# Designing a minibinder against a Pseudonocardia JetD domain-containing protein

## The target and its site

The target is a Wadjet anti-phage system protein, a JetD domain-containing protein from Pseudonocardia, and the sequence used here may be only one domain of it. Wadjet systems help bacteria defend themselves against foreign DNA, including plasmids.

Target sequence: MLNGRLFDCSTEERLSLGLLRSRIVPSPQLPHEVGAGPATLIVENIATYDSLACELPPDGEVGRVVLGRGNDLGSVLTGLAAVPPCELRYFGDLDVEGLRIARRGAASAAVLGLPELCPAARLYALLVEHGHPQPAKARTVADLPALVAWLPESVRGPVGDTFAAGRRLAQEWVGRELLRTVDLAEV

The binder is a 66-residue minibinder with three strands, a loop and a C-terminal helix.

Starting binder sequence: GVIAVFTSRIRARIDGVERVLLVDLAVDEDDGEETARILAIFDNPDSEPIPMSADQLRIVRDELNR

Predicted structure:
């Protein structure tokens, strides 16, 4: 018995399996093997993905880096579920869309039986410390505490203040120059 | 258990207004039977999940099956 079905009805009211199969993208984009570490790090943007692929240490917690593909994150996670990693980390833009993508990804990972999708706490801390806030698209955020709740506690205040000021922190501020100067054994 | 999660983008007329919606979906498999369910519906990537009435969900389901 599947509680919570929105299509609580006969087989003819269910979604067509043929249509669903045509929409499933099972493989992650641009996988990069780092080492033997137990974590897979999902990175939202290609430029930051490239920087991390170059700079992550082979003996650190991250064994593999993959591209998150934004709103197609569910498809990336579906692909990962075929051979689940021991741990999952996510790093993306600090803006309203970026956090909503991360939150939807966390819910999707749970539904897929994957490990919890945790924020890459070290990388988000670096972004808050070193990034320069830029104007963001005007957005109404009804529940700012709920939006930032997924983030590590230490950055929720600063990120909330950034959003309240109509600003965002683009992930690319955590670039190769910065990454070369810091310890990335943990992210 | 759940074998896939993905997002579908649809156009649906809700309360007389045509809207573009993002729909998060899960595909379940139990004993060889596969079914799909809606996890959440959004106006856009920036929005919170939007609540839908039973009648509105029927419209969304019909569009997903189109």
């Amino acid at each position: 018995m599947l509680n919570g079905r929105l299509f609580d009805c006969s087989t003819e009211e269910r979604l067509s399996l043929g249509l669903l199969r045509s929409r499933i993208v099972p493989s992650p984009q641009l996988p990069h093997e780092v080492g033997a570490g137990p974590a897979t790090l999902i990175v939202e943007n290609i430029a930051t993905y490239d920087s991390l692929a170059c700079e992550l240490p082979p003996d650190g917690e991250v064994g593999r880096v993959v591209l998150g593909r934004g709103n197609d994150l569910g498809s990336v996670l579906t692909g990962l579920a075929a051979v689940p990693p021991c741990e999952l980390r996510y790093f993306g833009d600090l803006d309203v869309e970026g956090l909503r993508i991360a939150r939807r990804g966390a819910a999707s990972a749970a539904v897929l039986g994957l490990p919890e999708l945790c924020p890459a706490a070290r990388l988000y801390a670096l972004l808050v410390e070193h990034g320069h806030p830029q104007p963001a698209k005007a957005r109404t955020v009804a529940d700012l505490p709920a939006l930032v709740a997924w983030l590590p506690e230490s950055v929720r205040g600063p990120v909330g203040d950034t959003f309240a000021a109509g600003r965002r922190l683009a992930q690319e501020w955590v670039g190769r120059e910065l990454l070369r100067t810091v310890d990335l054994a943990e992210v | 258990g759940v074998i896939a999660v993905f997002t579908s983008r649809i156009r649906a007329r809700i309360d007389g207004v045509e809207r573009v919606l993002l729909v998060d979906l899960a595909v379940d498999e139990d004993d060889g039977e596969e079914t799909a369910r809606i996890l959440a519906i959004f106006d856009n990537p920036d929005s919170e999940p939007i609540p839908m009435s039973a009648d509105q969900l029927r419209i969304v389901r019909d569009e997903l099956n189109r």

Every structure and every outcome below was computed. Nobody has measured these affinities, so each verdict on binding is a forecast, not an observation.

The site on the target mixes greasy and charged surface. Leu15, Leu17, Leu19 and Leu20 form one nonpolar area, and Val111 and Leu112 form another. Around them sit many positive side chains, including Arg14, Arg21, Arg23, Arg100, Arg104, Lys137 and Arg139, with a few acids such as Glu13 and Glu97. In the starting model, the binder's first strand ran past Val111, Thr78 and Arg23, its acidic loop residues faced Arg100 and Arg139, and its helix lay near Glu13 and Leu15.

## The helix end and the loop at Glu97

The first mutant carried one substitution, arginine 61 to valine. Arg61 sits on the binder's helix, where it lay against the target's Glu13 and formed a salt bridge with it. The mutant is predicted to bind better than the starting design, by a plain margin, and it became the parent sequence. Val61 packed against the target's Leu15 instead. The binder also shifted on the surface: Thr7 gained a hydrogen bond to the backbone of Asn71, and Asn65 gained one to the backbone of Arg14, while binder Glu33 lost its salt bridge with Arg14. A likely reason is that a nonpolar side chain suits Leu15, enough to repay the lost charge pair.

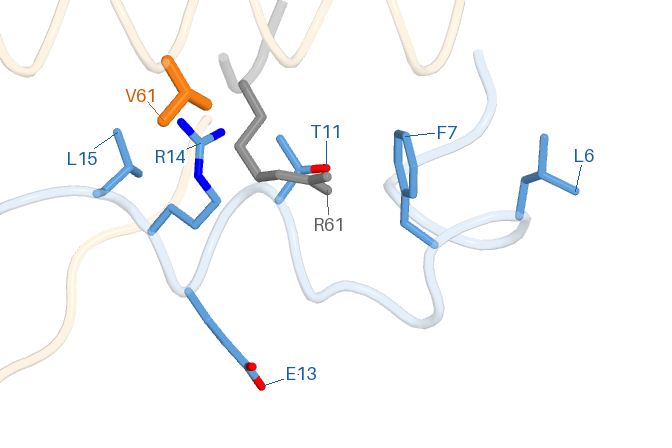
Arginine 61 to valine, with the old side chain gray, the new one orange and target residues including Glu13, Arg14 and Leu15 in blue. Here and below, any dashes link polar atoms that lie close in one sampled model; the discussion ignores those that don't recur across predictions.

The next mutant combined proline 45 to glutamate, in the loop, with asparagine 65 to arginine, near the end of the helix. Pro45 rested on the target's Glu97. Asn65 touched Leu15 and Ser16 and made hydrogen bonds to the backbone of Arg14 and Ser16. Predicted binding was far weaker, and the parent sequence stayed in place. The model found no trustworthy placement for this mutant, so there are no new contacts to read. One possible factor is that Arg65 brought a positive charge close to the target's Arg14, though the pair cannot be separated.

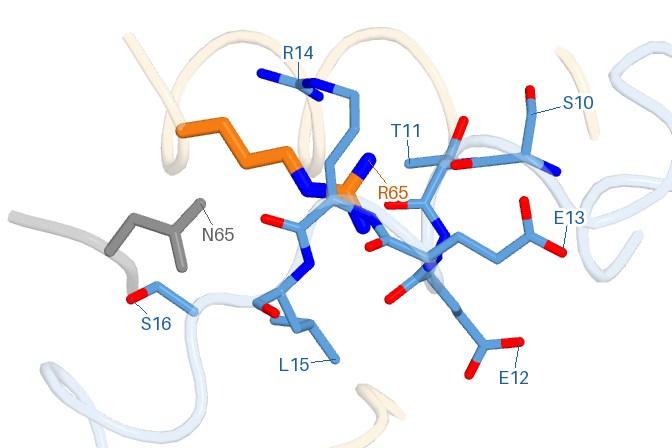
Asparagine 65 to arginine, laid onto the parent's pose, near the target's Arg14, Leu15 and Ser16.

## The strands facing Arg21, Leu15 and Thr78

Attention moved to the strands with leucine 22 to threonine and glutamate 34 to aspartate. Leu22 only brushed Asn71, whereas Glu34 lay on Leu17 and formed a salt bridge with Arg21. The double mutant scores below its parent, by a plain margin, and was not carried forward. Asp34 kept both of the old contacts, and Thr22 made just a glancing contact with Arg104. What disappeared was the hydrogen bond from Thr7 to the backbone of Asn71. That loss may have contributed, but the contacts do not say which substitution caused it.

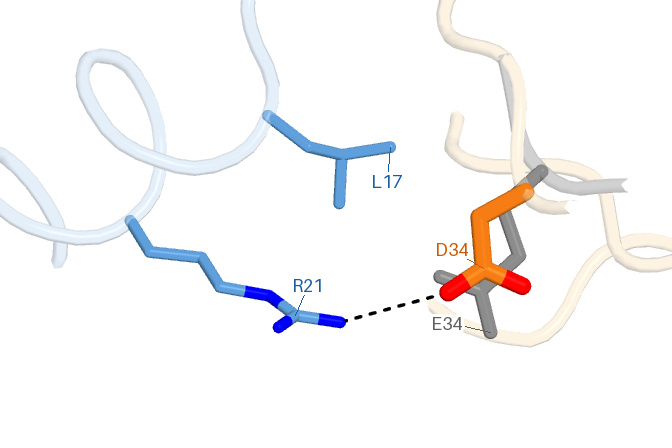
Glutamate 34 to aspartate, facing the target's Leu17 and Arg21.

Three conservative-looking substitutions followed: isoleucine 3 to valine, leucine 25 to methionine and proline 51 to glutamate. Ile3 lightly met Thr78 and Leu112, Leu25 was at the edge of Leu15, and Pro51, out in the loop, had no lasting contact with the target. The calculation strongly disfavored this mutant, and the parent sequence was kept. No reliable docked arrangement emerged. The parent's contacts at these positions were slight, so they do not explain so large a drop.

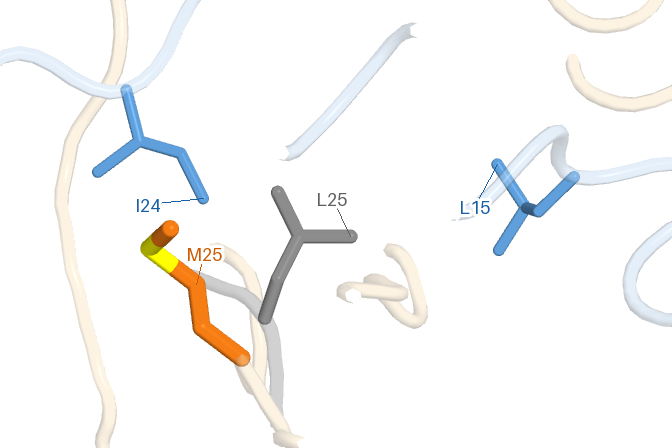
Leucine 25 to methionine, laid onto the parent's pose, near the target's Leu15 and Ile24.

A single substitution came next, alanine 4 to glutamine on the first strand. Ala4 made only light contact with the target's Thr78 and Leu112. On its own, the change is predicted to impair binding severely, so Ala4 remained in the parent sequence. The model again failed to settle on a position for the binder. Glutamine is larger and more polar than alanine, but the contacts offer no firm reason for the result.

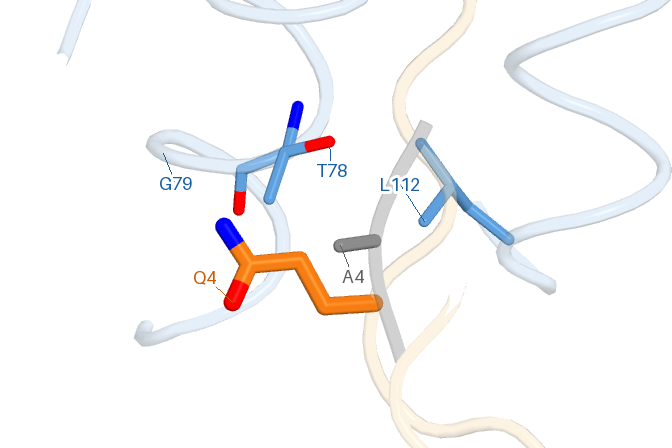
Alanine 4 to glutamine, laid onto the parent's pose, near the target's Thr78 and Leu112.

## The loop at Arg100 and the start of the helix

The loop was then changed at two neighboring positions, serine 47 to isoleucine and glutamate 48 to serine, along with alanine 54 to isoleucine in the helix. Ser47 was close to Arg100 without a firm contact, Glu48 held Arg100 in a salt bridge, and Ala54 had no steady partner on the target. The triple mutant is predicted to bind far worse, leaving the parent unchanged. Its placement on the target could not be determined with confidence. Replacing Glu48 with an uncharged serine removes the negative partner of Arg100, which may be part of the cause.

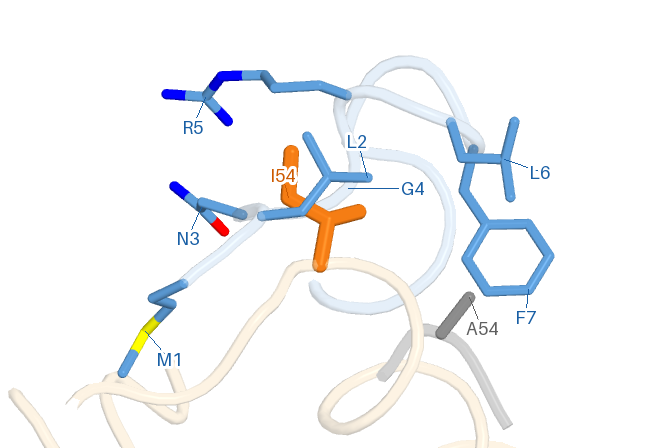
Alanine 54 to isoleucine, laid onto the parent's pose, near target residues Met1 to Phe7.

Another triple mutant introduced serine 47 to tyrosine, proline 51 to tyrosine and asparagine 65 to alanine. Ser47 and Pro51 contributed little direct contact, but Asn65 still made its hydrogen bonds to the backbone of Arg14 and Ser16. Predicted binding fell sharply, and the parent sequence stood. The computed complex was too uncertain to give new contacts. Alanine cannot make side-chain hydrogen bonds, so losing those of Asn65 is a reasonable suspect, although the two tyrosines may share the blame.

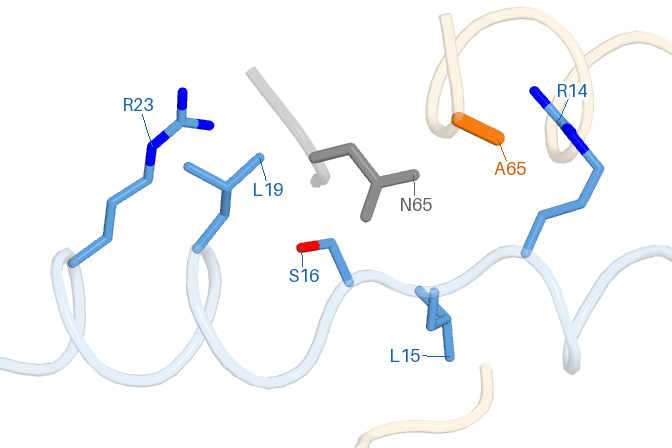
Asparagine 65 to alanine, laid onto the parent's pose, near the target's Arg14, Leu15 and Ser16.

## Acids opposite Arg104 and Arg21

Two acidic strand positions were altered together in aspartate 24 to threonine and glutamate 34 to glutamine, joined by leucine 57 to phenylalanine in the helix. Asp24 formed a salt bridge with the target's Arg104, Glu34 formed one with Arg21, and Leu57 had a marginal contact with Thr11. This mutant scores far below its parent and was set aside. The model gave no dependable arrangement. Both replacements on the strands are neutral, so neither can restore the lost charge pairing with an arginine; that probably matters here.

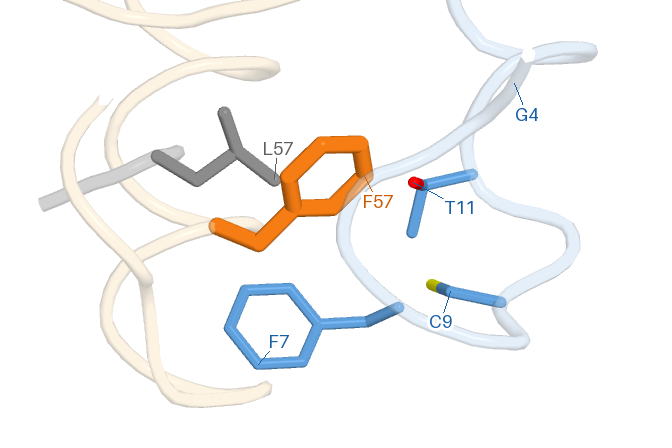
Leucine 57 to phenylalanine, near the target's Phe7 and Thr11.

## Loop, helix and first strand in combination

Serine 47 to asparagine, isoleucine 50 to serine and valine 61 to isoleucine were tried together. Ser47 was still near Arg100, Ile50 had no steady target contact, and Val61 packed on Leu15. The combination is strongly disfavored by the calculation, and the parent sequence carried on. No credible position for the binder was found. Isoleucine is nonpolar like valine, so Leu15 offers no obvious explanation, and the other contacts do not supply one.

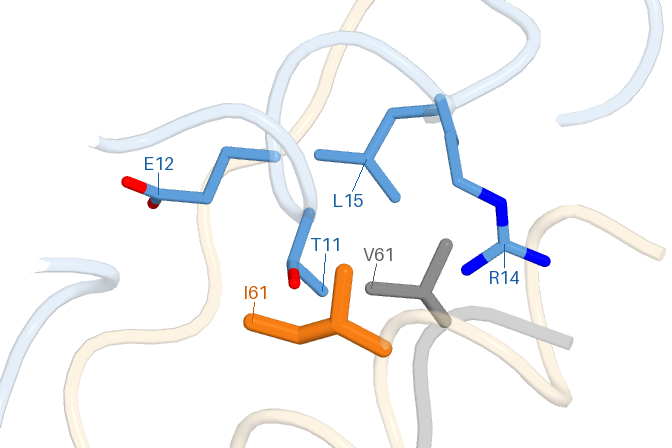
Valine 61 to isoleucine, laid onto the parent's pose, near the target's Arg14 and Leu15.

The same helix position changed again in valine 61 to glycine, together with valine 2 to isoleucine and alanine 54 to leucine. Val2, near the start of the first strand, packed on the target's Val111; Ala54 had no steady contact; Val61 covered Leu15. Predicted binding was much weaker than the parent's, and nothing was carried forward. The model could not place this binder reliably either. Glycine has no side chain with which to cover Leu15, which may explain some of the loss.

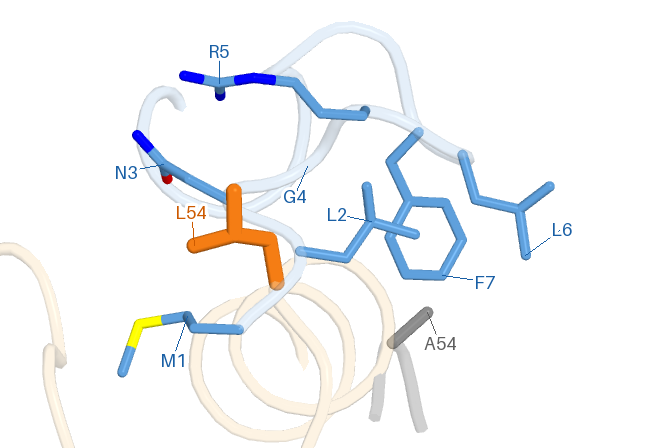
Alanine 54 to leucine, laid onto the parent's pose, near target residues Met1 to Phe7.

The next mutant joined alanine 4 to glutamine, serine 47 to asparagine and proline 51 to aspartate. In the parent, all three positions had at most light contact with the target. This mutant is predicted to bind far better and became the new parent sequence. Gln4 formed a hydrogen bond with Arg21 and packed on Thr78. Asn47 made hydrogen bonds to Asn71 and Arg104 and lay against Arg100, while Asp51 formed a salt bridge with Arg5. Polar and acidic side chains suit this arginine-rich edge. Still, Gln4 had failed alone and Asn47 had failed in other company, so the gain belongs to the set.

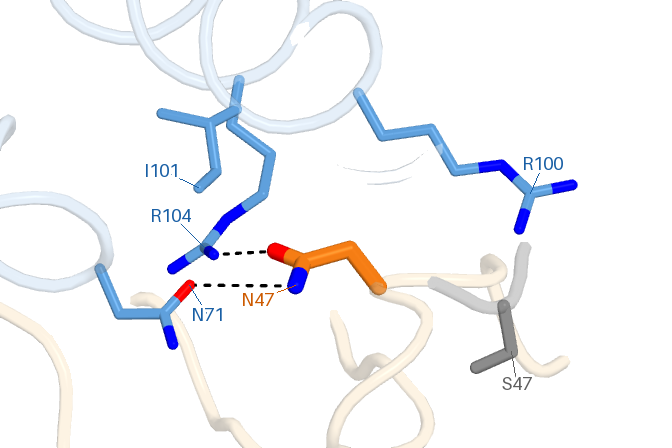
Serine 47 to asparagine, near the target's Asn71, Arg100 and Arg104.

From that parent came phenylalanine 6 to valine, aspartate 51 to glutamine and arginine 58 to histidine. Phe6 packed on Leu20 and Ile24, Asp51 held Arg5 in a salt bridge, and Arg58 lay against Thr11. The mutant is predicted to bind far worse, so the parent was retained. Its docked position was unresolved. Neutral glutamine cannot keep the salt bridge with Arg5, and that may account for part of the drop.

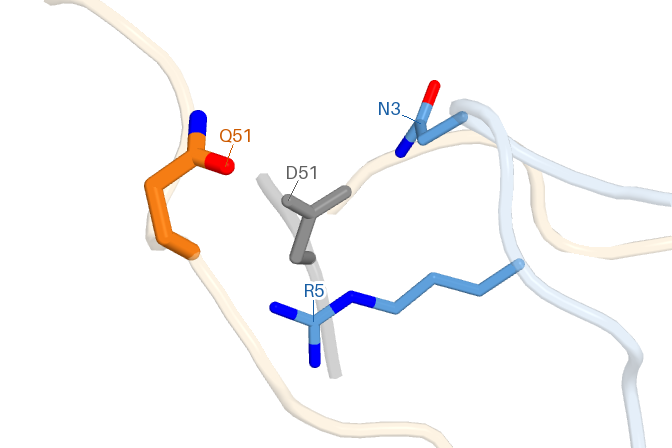
Aspartate 51 to glutamine, laid onto the parent's pose, near the target's Asn3 and Arg5.

Positions 45 and 65 were then revisited with proline 45 to aspartate and asparagine 65 to glutamine. Pro45 by now only grazed Glu97, and Asn65 made hydrogen bonds to the backbone of Arg14 and Ser16. The calculation favored the pair by a plain margin, and it replaced the parent. Asp45 formed salt bridges with Lys137 and Arg139. Gln65 packed on Leu15 and Leu19 and kept a hydrogen bond to the backbone of Ser16. Elsewhere, Ser8 gained a hydrogen bond to Arg23, though Gln4 lost the one to Arg21. The negative charge of Asp45 fits its two positive neighbors, but no mutant tested it apart from Gln65.

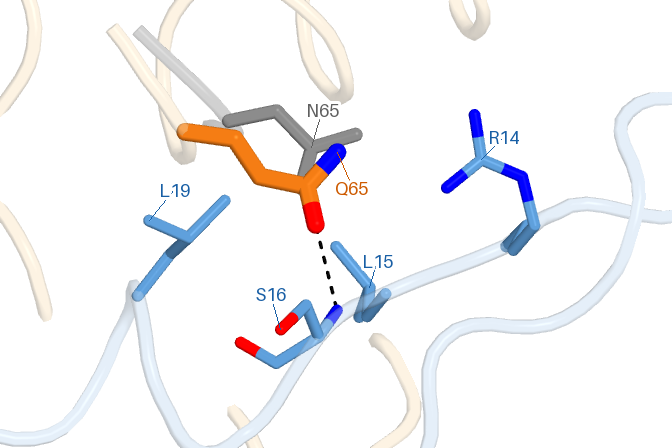
Asparagine 65 to glutamine, near the target's Leu15, Ser16 and Leu19.

## The third strand and the acidic loop

Alanine 36 to leucine, on the third strand, was paired with aspartate 46 to leucine in the loop. Ala36 packed on Leu15. Asp46 formed a salt bridge with Arg100, made a backbone hydrogen bond to it and packed on Arg139. The double mutant scores far below the parent, which was kept. Leu36 did reach more nonpolar surface, touching Leu15, Leu17 and Leu20, but Leu46 retained only a faint contact with Arg139. The binder shifted, and Asp45 lost its salt bridge with Arg139. Giving up acidic contacts with the arginines probably cost more than the added greasy contact returned.

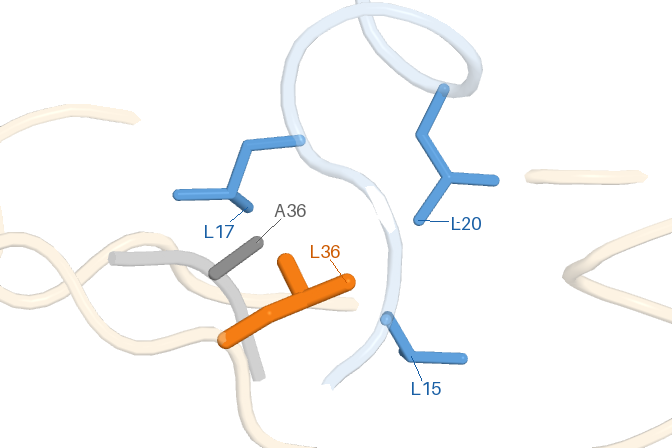
Alanine 36 to leucine, near the target's Leu15, Leu17 and Leu20.

## The first strand at Val111 and Leu112

Valine 2 to alanine and arginine 58 to alanine trimmed two side chains at once. Val2 packed on Val111 and Leu112, while Arg58 was only loosely near Glu13. Binding is predicted to be plainly worse, and the parent sequence was left as it was. Neither alanine kept a steady contact with the target, and Ser8 no longer packed on Arg23 after the binder shifted. The smaller alanine apparently could not cover the nonpolar patch that Val2 had filled.

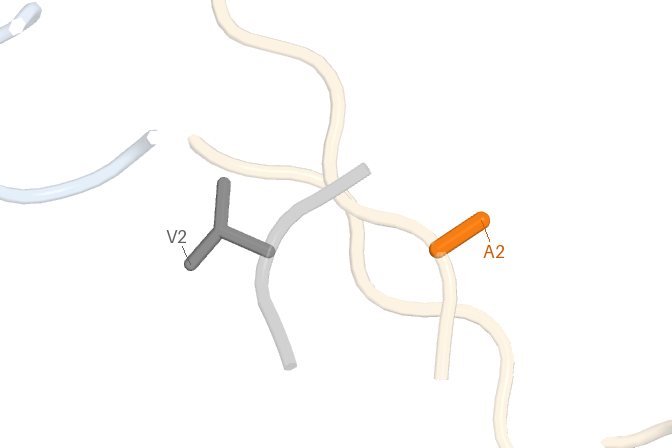
Valine 2 to alanine, with the old binder laid onto the new pose and no target residue close enough to be drawn.

## The complete interface

The overall best is therefore the design with Gln4, Asp45, Asn47, Asp51, Val61 and Gln65. It is predicted to bind far better than the starting design.

Final binder sequence: GVIQVFTSRIRARIDGVERVLLVDLAVDEDDGEETARILAIFDNDDNEPIDMSADQLRIVVDELQR

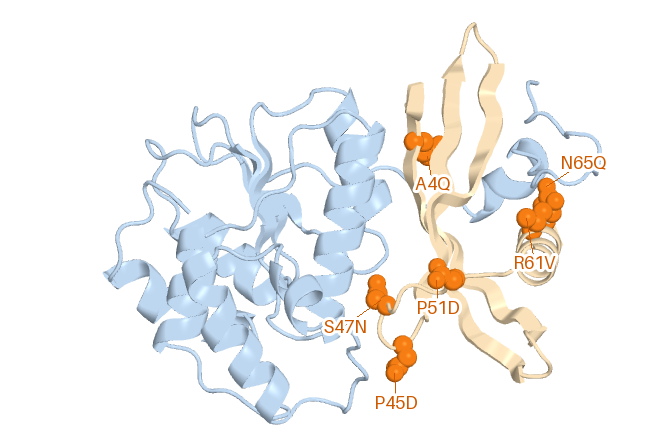
The whole final complex, with the target pale blue, the binder pale orange and the side chains that differ from the start shown as orange spheres.

## What this target wants from a binder

The predictions favor acids facing the target's arginines. Asp24 pairs with Arg104, Glu34 with Arg21, Asp46 with Arg100, and Asp45 with Lys137 and Arg139. Mutants that neutralized positions 24 and 34 together, or position 46 alongside another change, fared much worse. Shortening Glu34 to aspartate kept its salt bridge, so the loss in that mutant has no clear source. Asp51 is less certain, because its contact with Arg5 is absent from the final interface.

The leucine patch calls for nonpolar cover, with valine at 61 the best-supported choice: it is the one substitution that helped alone. Alanine at 36 is worth keeping, since the larger leucine came with a large loss, though only alongside the change at 46. At 65, a side chain that can hydrogen bond to the target's backbone looks useful; glutamine did well in its pair, while arginine and alanine appeared in failing combinations.

On the first strand, Val2 should stay nonpolar and large enough to cover Val111 and Leu112, and Phe6 is best left to pack near Ile24. Position 47 appears to suit asparagine, and position 4 glutamine, but only in the right company: each also appeared in a mutant that fared far worse. What the predictions advise against is stripping acids from the arginine-rich edge, shrinking the side chains that cover nonpolar patches, or assuming that a substitution will behave the same in every background.